# Editing an antibody against an Actinomyces TetR regulator

The target is a TetR family transcriptional regulator from Actinomyces.

Target sequence: MERDEIIESIVSEYDLEAGFIGQLRMRRFDRAGARRISDAIRRISPEGDVFDIRMARHLYAIPILAYWQRERLPSGEQCDLDEFVDRLFEVCVHALGAP

Starting antibody Fv, numbered sequentially along each chain: VH: EVKLHQSGAELVNPGASVKISCKAPGYTSTDSYMEWVKQRPGHGLEWIGEIHIDDGETNYNEKFKDKATFTADTSSNTAYMQLSSLTSDDSAVYYCAKDDPQYWGQGTTVTVSS VL: DIELTQSPSSMYASLGERVTITCKASQDIGNNVNWFQQKPGKSPKTLIYHANKLADGVPSRFSGSGSGQDYSLIISSLEFEDMGIYYCLQLMYSPVTFGGGTKLELK

Every structure and outcome here comes from computational prediction, and none has been measured.

## The light-chain loops and the heavy-chain acids

Bearing light D28→N, G30→A and Y93→L, the first candidate is predicted to bind far less strongly than the starting design, our reference. Light D28 forms a salt bridge with the target's R28, which neutral asparagine cannot keep, while light G30 and Y93 only graze the target. The candidate has no reliable pose, and no single edit can be blamed.

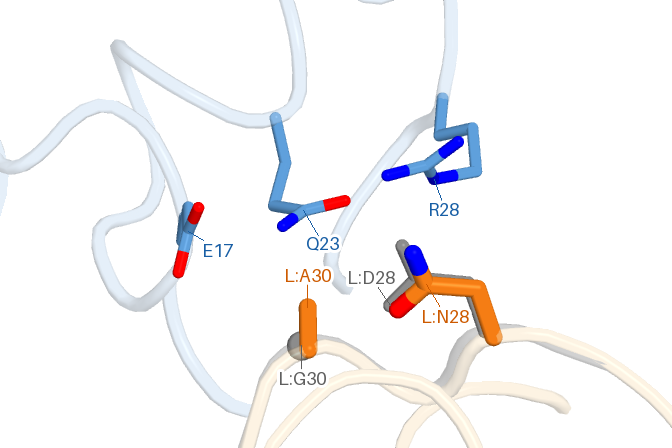
Light G30→A and D28→N on the reference pose near target E17, Q23 and R28, with old side chains gray, new ones orange and target residues blue. Dashes in these pictures mark polar contacts in a single prediction; the discussion ignores those that don't recur across predictions.

With heavy E50→Y, heavy D100→Y and light N32→D, predicted binding trails the reference. Heavy E50 pairs with target R31 and R35, and heavy D100 with R35, so the tyrosines remove complementary charges. Light N32 hydrogen-bonds to target D30 and R36, and an aspartate might repel the former. The new placement is uncertain.

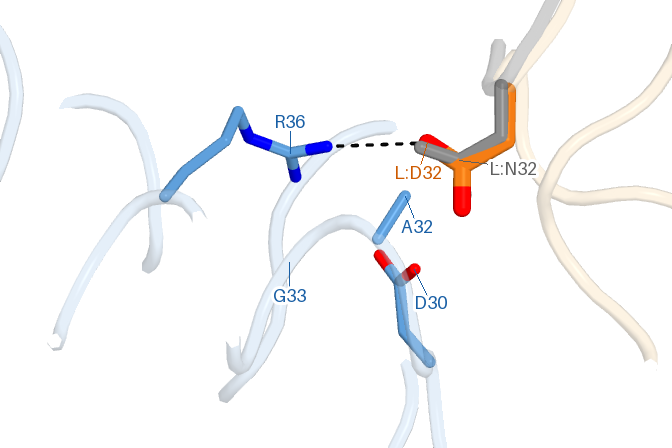
Light N32→D beside target D30, A32 and R36.

Following heavy E50→W and light N31→R, M92→F and V96→I, the binder is expected to hold far less tightly. Heavy E50 again loses its charge. Light N31, against target A18, and light M92, against target Q23, R28 and D30, both become bulkier, as does the barely engaged light V96. Without a trustworthy pose, lost charge and crowding are both plausible causes.

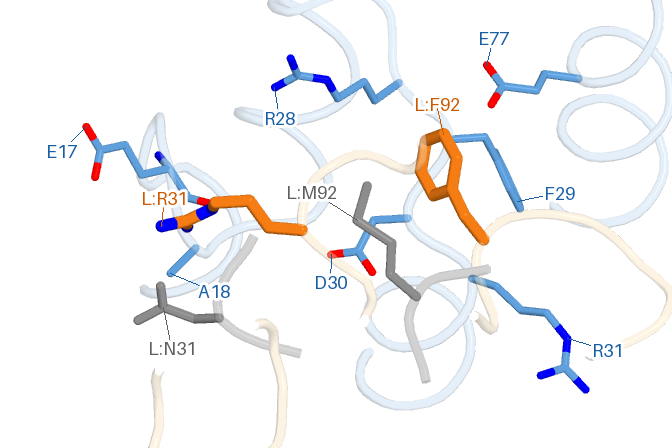
Light M92→F and N31→R near target E17, A18, R28 and D30.

Carrying heavy E35→Y and light D28→I, H50→W and V96→Q, the next candidate binds much more weakly in the prediction. It gives up the acids that pair heavy E35 with target R35 and light D28 with target R28. It also enlarges light H50, which hydrogen-bonds to the backbone of target A18. No clear pose emerges to separate these effects.

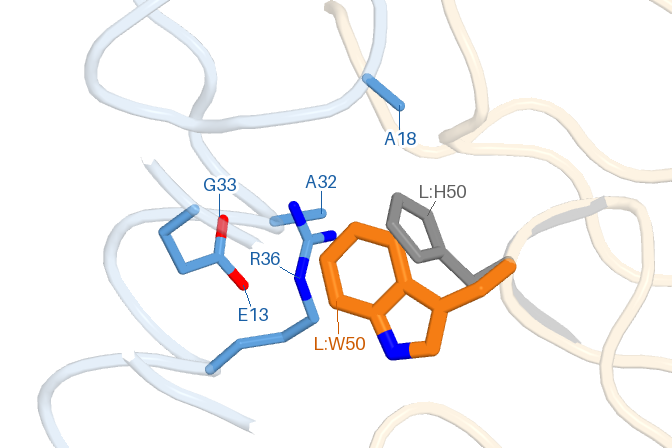
Light H50→W on the reference pose, near target A18, A32 and R36.

Computed binding by the light G30→L variant falls far short of the reference. The glycine just brushes target E17, A18 and Q23, and the variant finds no dependable pose. Leucine may be too large here, or may disturb the loop's shape.

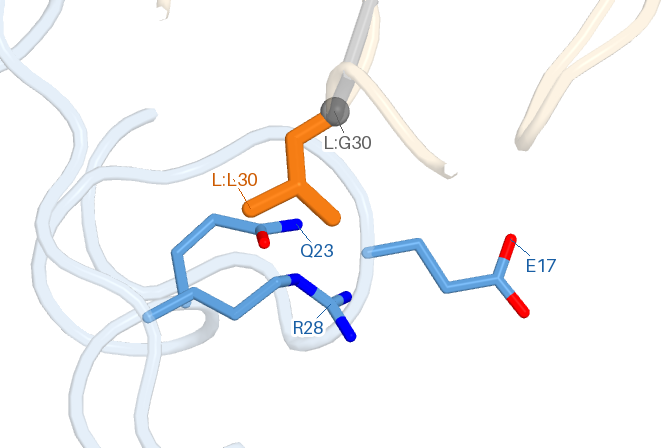
Light G30→L on the reference pose, near target E17, Q23 and R28.

After heavy D31→W, heavy D100→W and light H50→E, the binder should grip less tightly, according to the model. The tryptophans replace acids that bridge to target R42 and R87 (heavy D31) and R35 (heavy D100). Light H50 also loses the ring that rests on target A18 and R36. The pose is unresolved, but trading charge for bulk may suit these arginines poorly.

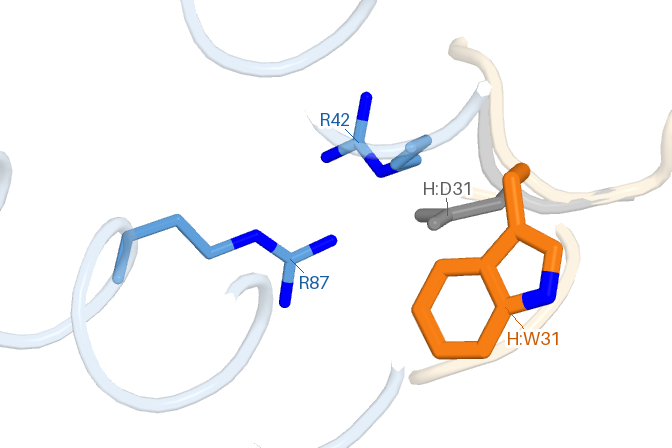
Heavy D31→W on the reference pose, beside target R42 and R87.

With light H50→P alone, predicted binding is far weaker. Proline cannot reproduce the histidine's hydrogen bond to the backbone of target A18, and it restricts the loop. Either could explain the result, since the variant has no convincing pose to inspect.

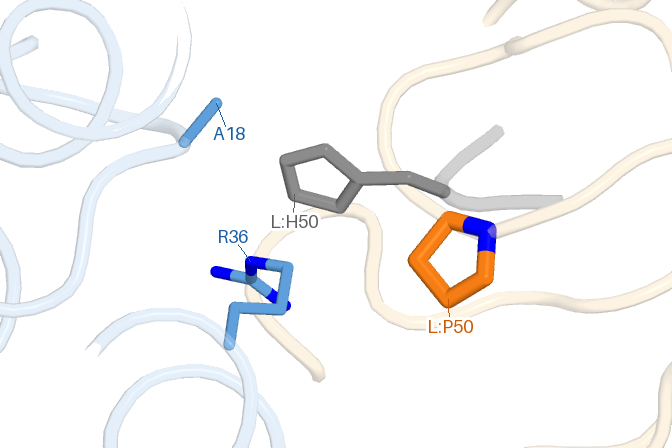
Light H50→P on the reference pose, near target A18 and R36.

Modelled binding by the light G30→P variant resembles that of the reference. Proline packs against target E17 and Q23, which glycine only skimmed, but light H50 stops packing on target A18. The gain and loss may cancel. Given the leucine result, this position seems to accept a compact residue more readily than a long one. The reference stays unchanged.

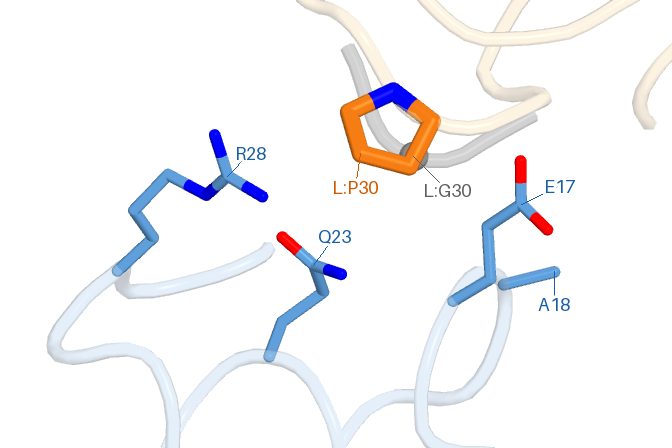
Light G30→P beside target E17, A18 and Q23.

Following heavy H52→Y and light G30→S, N32→Y and M92→K, the binder is predicted to hold about as tightly as the reference, in a shifted pose. Light K92 forms a salt bridge with target D30 and backbone hydrogen bonds with R31 and A32. Light Y32 keeps the contacts with target A32 and R36 but not D30, and light S30 makes no lasting contact.

Heavy Y52 packs on target R42, whereas the histidine engaged R87. Heavy Y33, D55 and E57 also pick up R42, while heavy D31 loses both arginines. The exchange appears to balance, and none of these edits is kept.

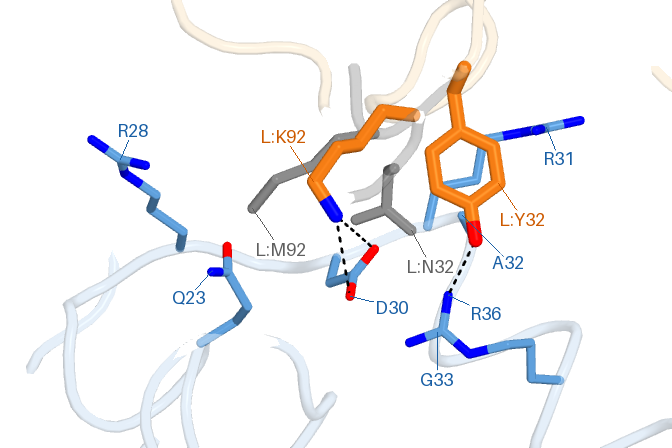
Light M92→K and N32→Y near target D30, R31, A32 and R36.

## Around the target's D30, R35 and R42

Bearing heavy Y33→F and D55→P with light G30→R and L91→F, the binder has far weaker predicted binding and no settled pose. Heavy D55 forfeits its salt bridge with target R87, and heavy Y33, which lies against target R35, loses its hydroxyl. Light L91 gains a ring next to target A32. Light R30 fits the suspicion about long side chains there, though this combination cannot confirm it.

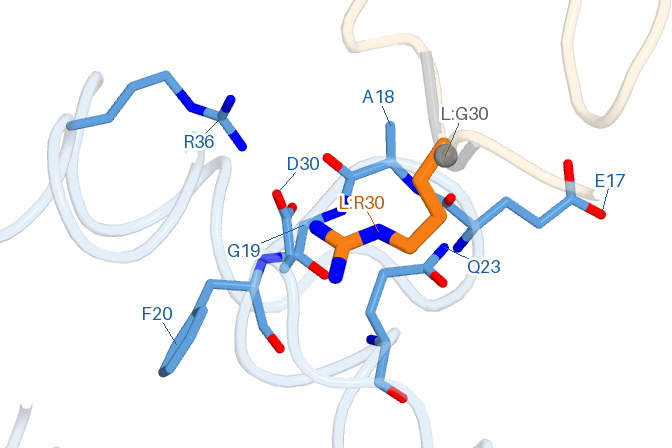
Light G30→R on the reference pose, near target E17, A18 and Q23.

Binding by the heavy Y33→D variant is computed to lag far behind the reference. An acid near target R35 sounds attractive, but it removes the ring that packs on that arginine, and the model cannot place the variant with confidence. Heavy E35, E50 and D100 already supply negative charge, so a broad packing surface is probably more useful here.

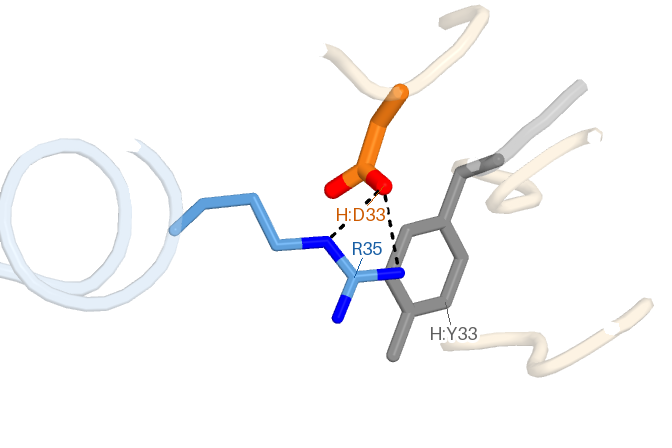
Heavy Y33→D beside target R35.

Following heavy Y33→W and light D28→A and M92→R, the binder is expected to bind more tightly, and this candidate becomes the reference. Heavy W33 preserves the packing on target R35 and adds a hydrogen bond to D39. Light R92 still packs on target Q23 and D30, but now forms a salt bridge with D30 and hydrogen-bonds to the backbone of E17 and A18. Its own backbone pairs with that of target R31 and A32.

Light A28 abandons the bridge to target R28, so that bridge is dispensable here. As the pose shifts, heavy H52 and D55 engage target R42, heavy D31 and D55 release R87, and light N31 leaves target A18. Tryptophan and arginine both look useful, but neither is tested alone.

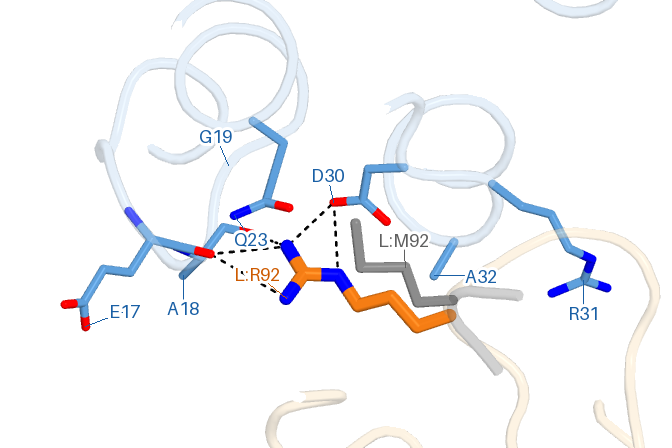
Light M92→R among target E17, A18, Q23, D30, R31 and A32.

With heavy E57→Y, the binder binds more strongly in the prediction, and the edit is carried forward. The glutamate bridged to target R42 and packed on R87. Tyrosine keeps that packing and hydrogen-bonds to the backbone of target E83. Heavy D54 now pairs with R42 and heavy D55 regains R87, although heavy H52 loses its hydrogen bond to R42. This acid seems replaceable because its neighbors can cover the charge.

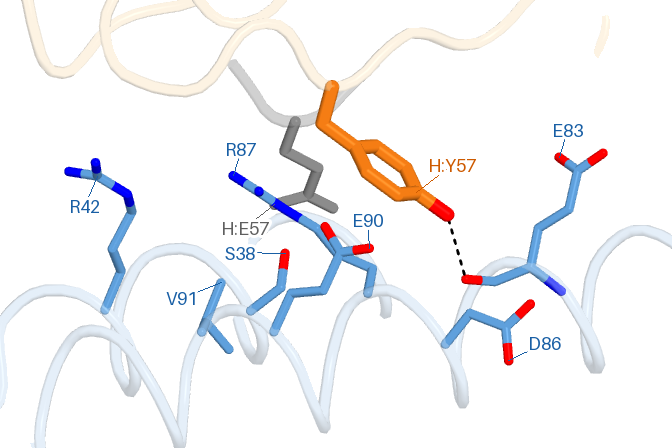
Heavy E57→Y near target R42, E83 and R87.

For heavy E35→W, E50→Q and D54→E together, predicted binding drops far below the reference, leaving the pose uncertain. Heavy E54 retains the charge that faces target R42, but the other edits strip acids from around target R31 and R35. That loss is a likely cause, although the tryptophan's bulk could also matter.

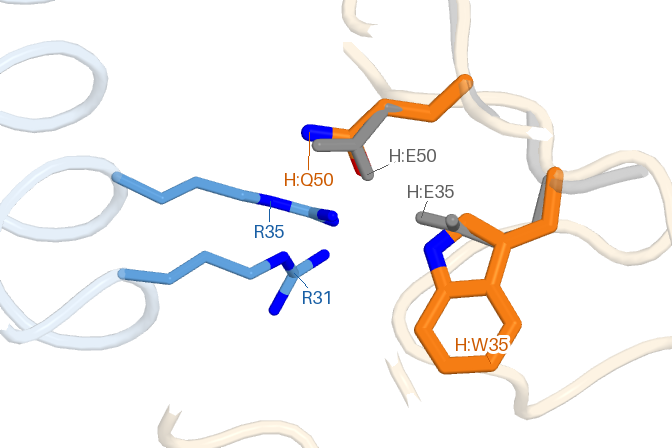
Heavy E50→Q and E35→W on the reference pose, beside target R31 and R35.

After heavy S32→P, the binder is predicted to hold more tightly, giving a new reference. Serine made no steady contact and proline only grazes target D39, so direct contact explains little. Proline may instead steady the loop. Heavy D31 switches from target R42 and R43 to R35, heavy D55 replaces D54 in packing on R42, and light S94 settles against target R31.

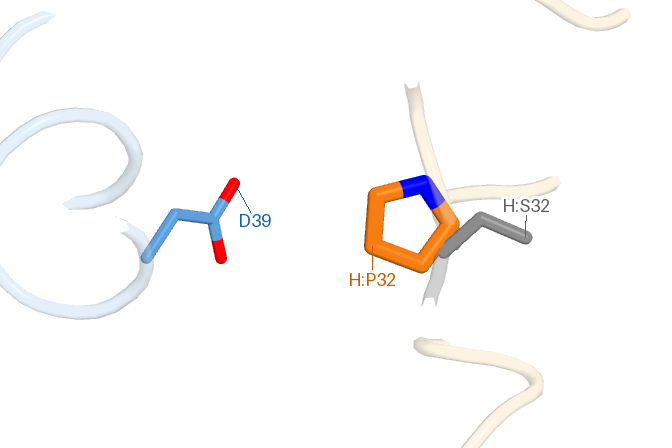
Heavy S32→P beside target D39.

## The loops facing the target's R31 and A32

Bearing light L91→H, the binder is modelled as binding less strongly. Both residues hydrogen-bond to target R31 through their backbone, and heavy D100 even recovers a salt bridge with target R35 that had lapsed. The contacts do not explain the decline.

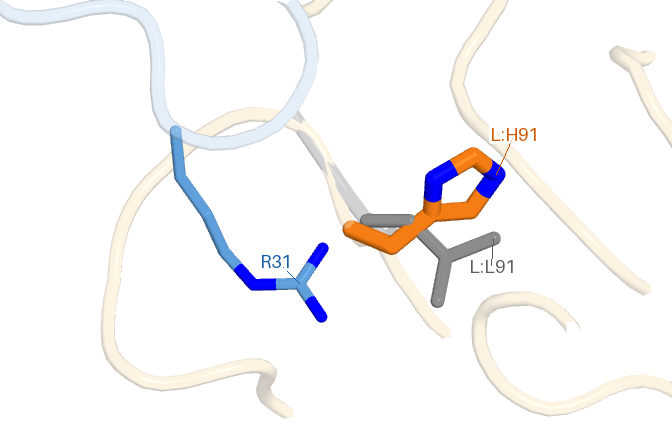
Light L91→H beside target R31.

With heavy D31→R, E50→I and D55→K plus light Y93→F, expected binding falls far below the reference, and no pose is well supported. Heavy D31 and D55 take on the same charge as their target partners, R35 for the former and R42 and R87 for the latter, which probably causes repulsion. Heavy E50 loses its charge, and light Y93 loses its hydroxyl, the likely source of its hydrogen bond to target Q23.

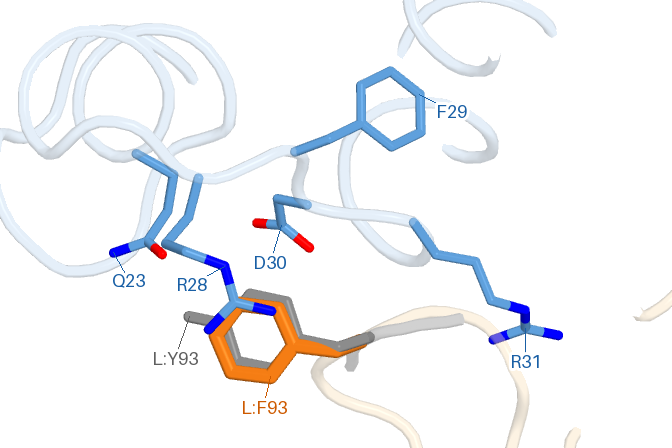
Light Y93→F on the reference pose, near target Q23, R28, F29 and D30.

Following heavy P101→L and light A28→D, N32→Y and L91→H, the binder is predicted to bind more tightly, and all four edits are kept. Light N32 had been barely touching target A32, whereas tyrosine packs against it and hydrogen-bonds to R36. The restored light D28 only brushes target R28, and heavy position 101 makes no steady contact before or after.

Light H91 keeps its backbone bond to target R31, heavy D100 again recovers R35, and light V96 stops packing on R31. Light Y32 is a plausible contributor but is not isolated. Light L91→H was unfavorable alone, so it is either offset here or behaves differently in this company.

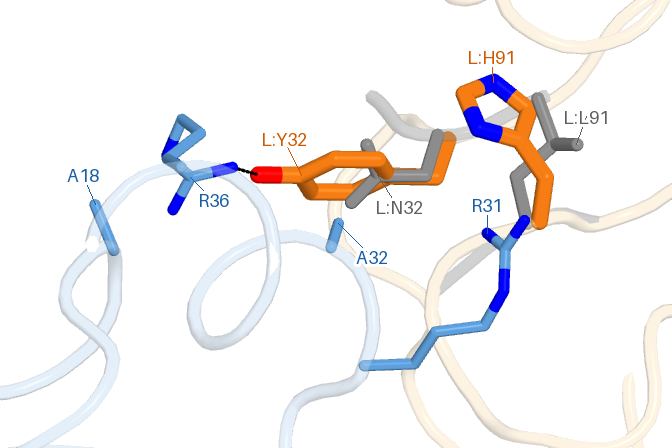
Light N32→Y and L91→H near target R31, A32 and R36.

## What this target wants

This last candidate is the best overall, with a confidently modelled interface and far stronger predicted binding than the start.

Final design: VH: EVKLHQSGAELVNPGASVKISCKAPGYTSTDPWMEWVKQRPGHGLEWIGEIHIDDGYTNYNEKFKDKATFTADTSSNTAYMQLSSLTSDDSAVYYCAKDDLQYWGQGTTVTVSS VL: DIELTQSPSSMYASLGERVTITCKASQDIGNYVNWFQQKPGKSPKTLIYHANKLADGVPSRFSGSGSGQDYSLIISSLEFEDMGIYYCLQHRYSPVTFGGGTKLELK

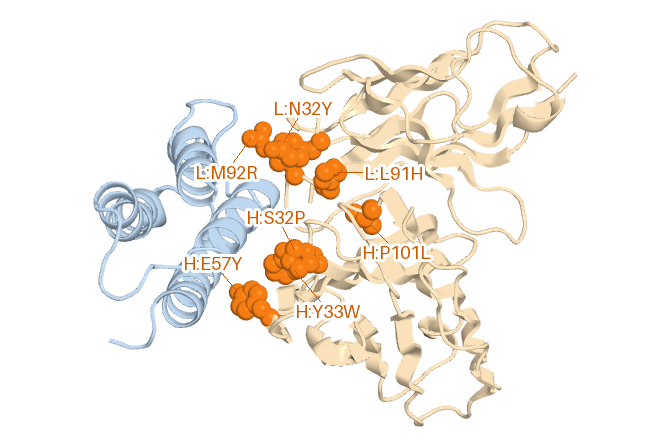
The final complex, with the target pale blue, the binder pale orange and side chains that differ from the start as orange spheres.

The predictions favor acids facing the target's arginines. Heavy E35 and E50 pair with target R31 and R35, heavy D31 and D100 add to R35, and heavy D55 spans R42 and R87. Rings complement those charges: heavy W33 lies on target R35 and bonds to D39, heavy H52 rests on R42, and heavy Y57 on R87. Proline is favored at heavy 32.

On the light chain, the favored design uses a long, positive R92 to reach target D30 and the backbone of E17 and A18. Tyrosines combine packing with hydrogen bonding, light Y32 at target A32 and R36, and light Y93 at Q23 and R28 through D30. Light 91 meets target R31 through its backbone, and its side-chain preference remains unclear.

The predictions argue against aspartate at heavy 33, proline at light 50 and long side chains at light 30. They also discourage removing or reversing the acids around target R31 and R35, although that evidence comes entirely from combined edits.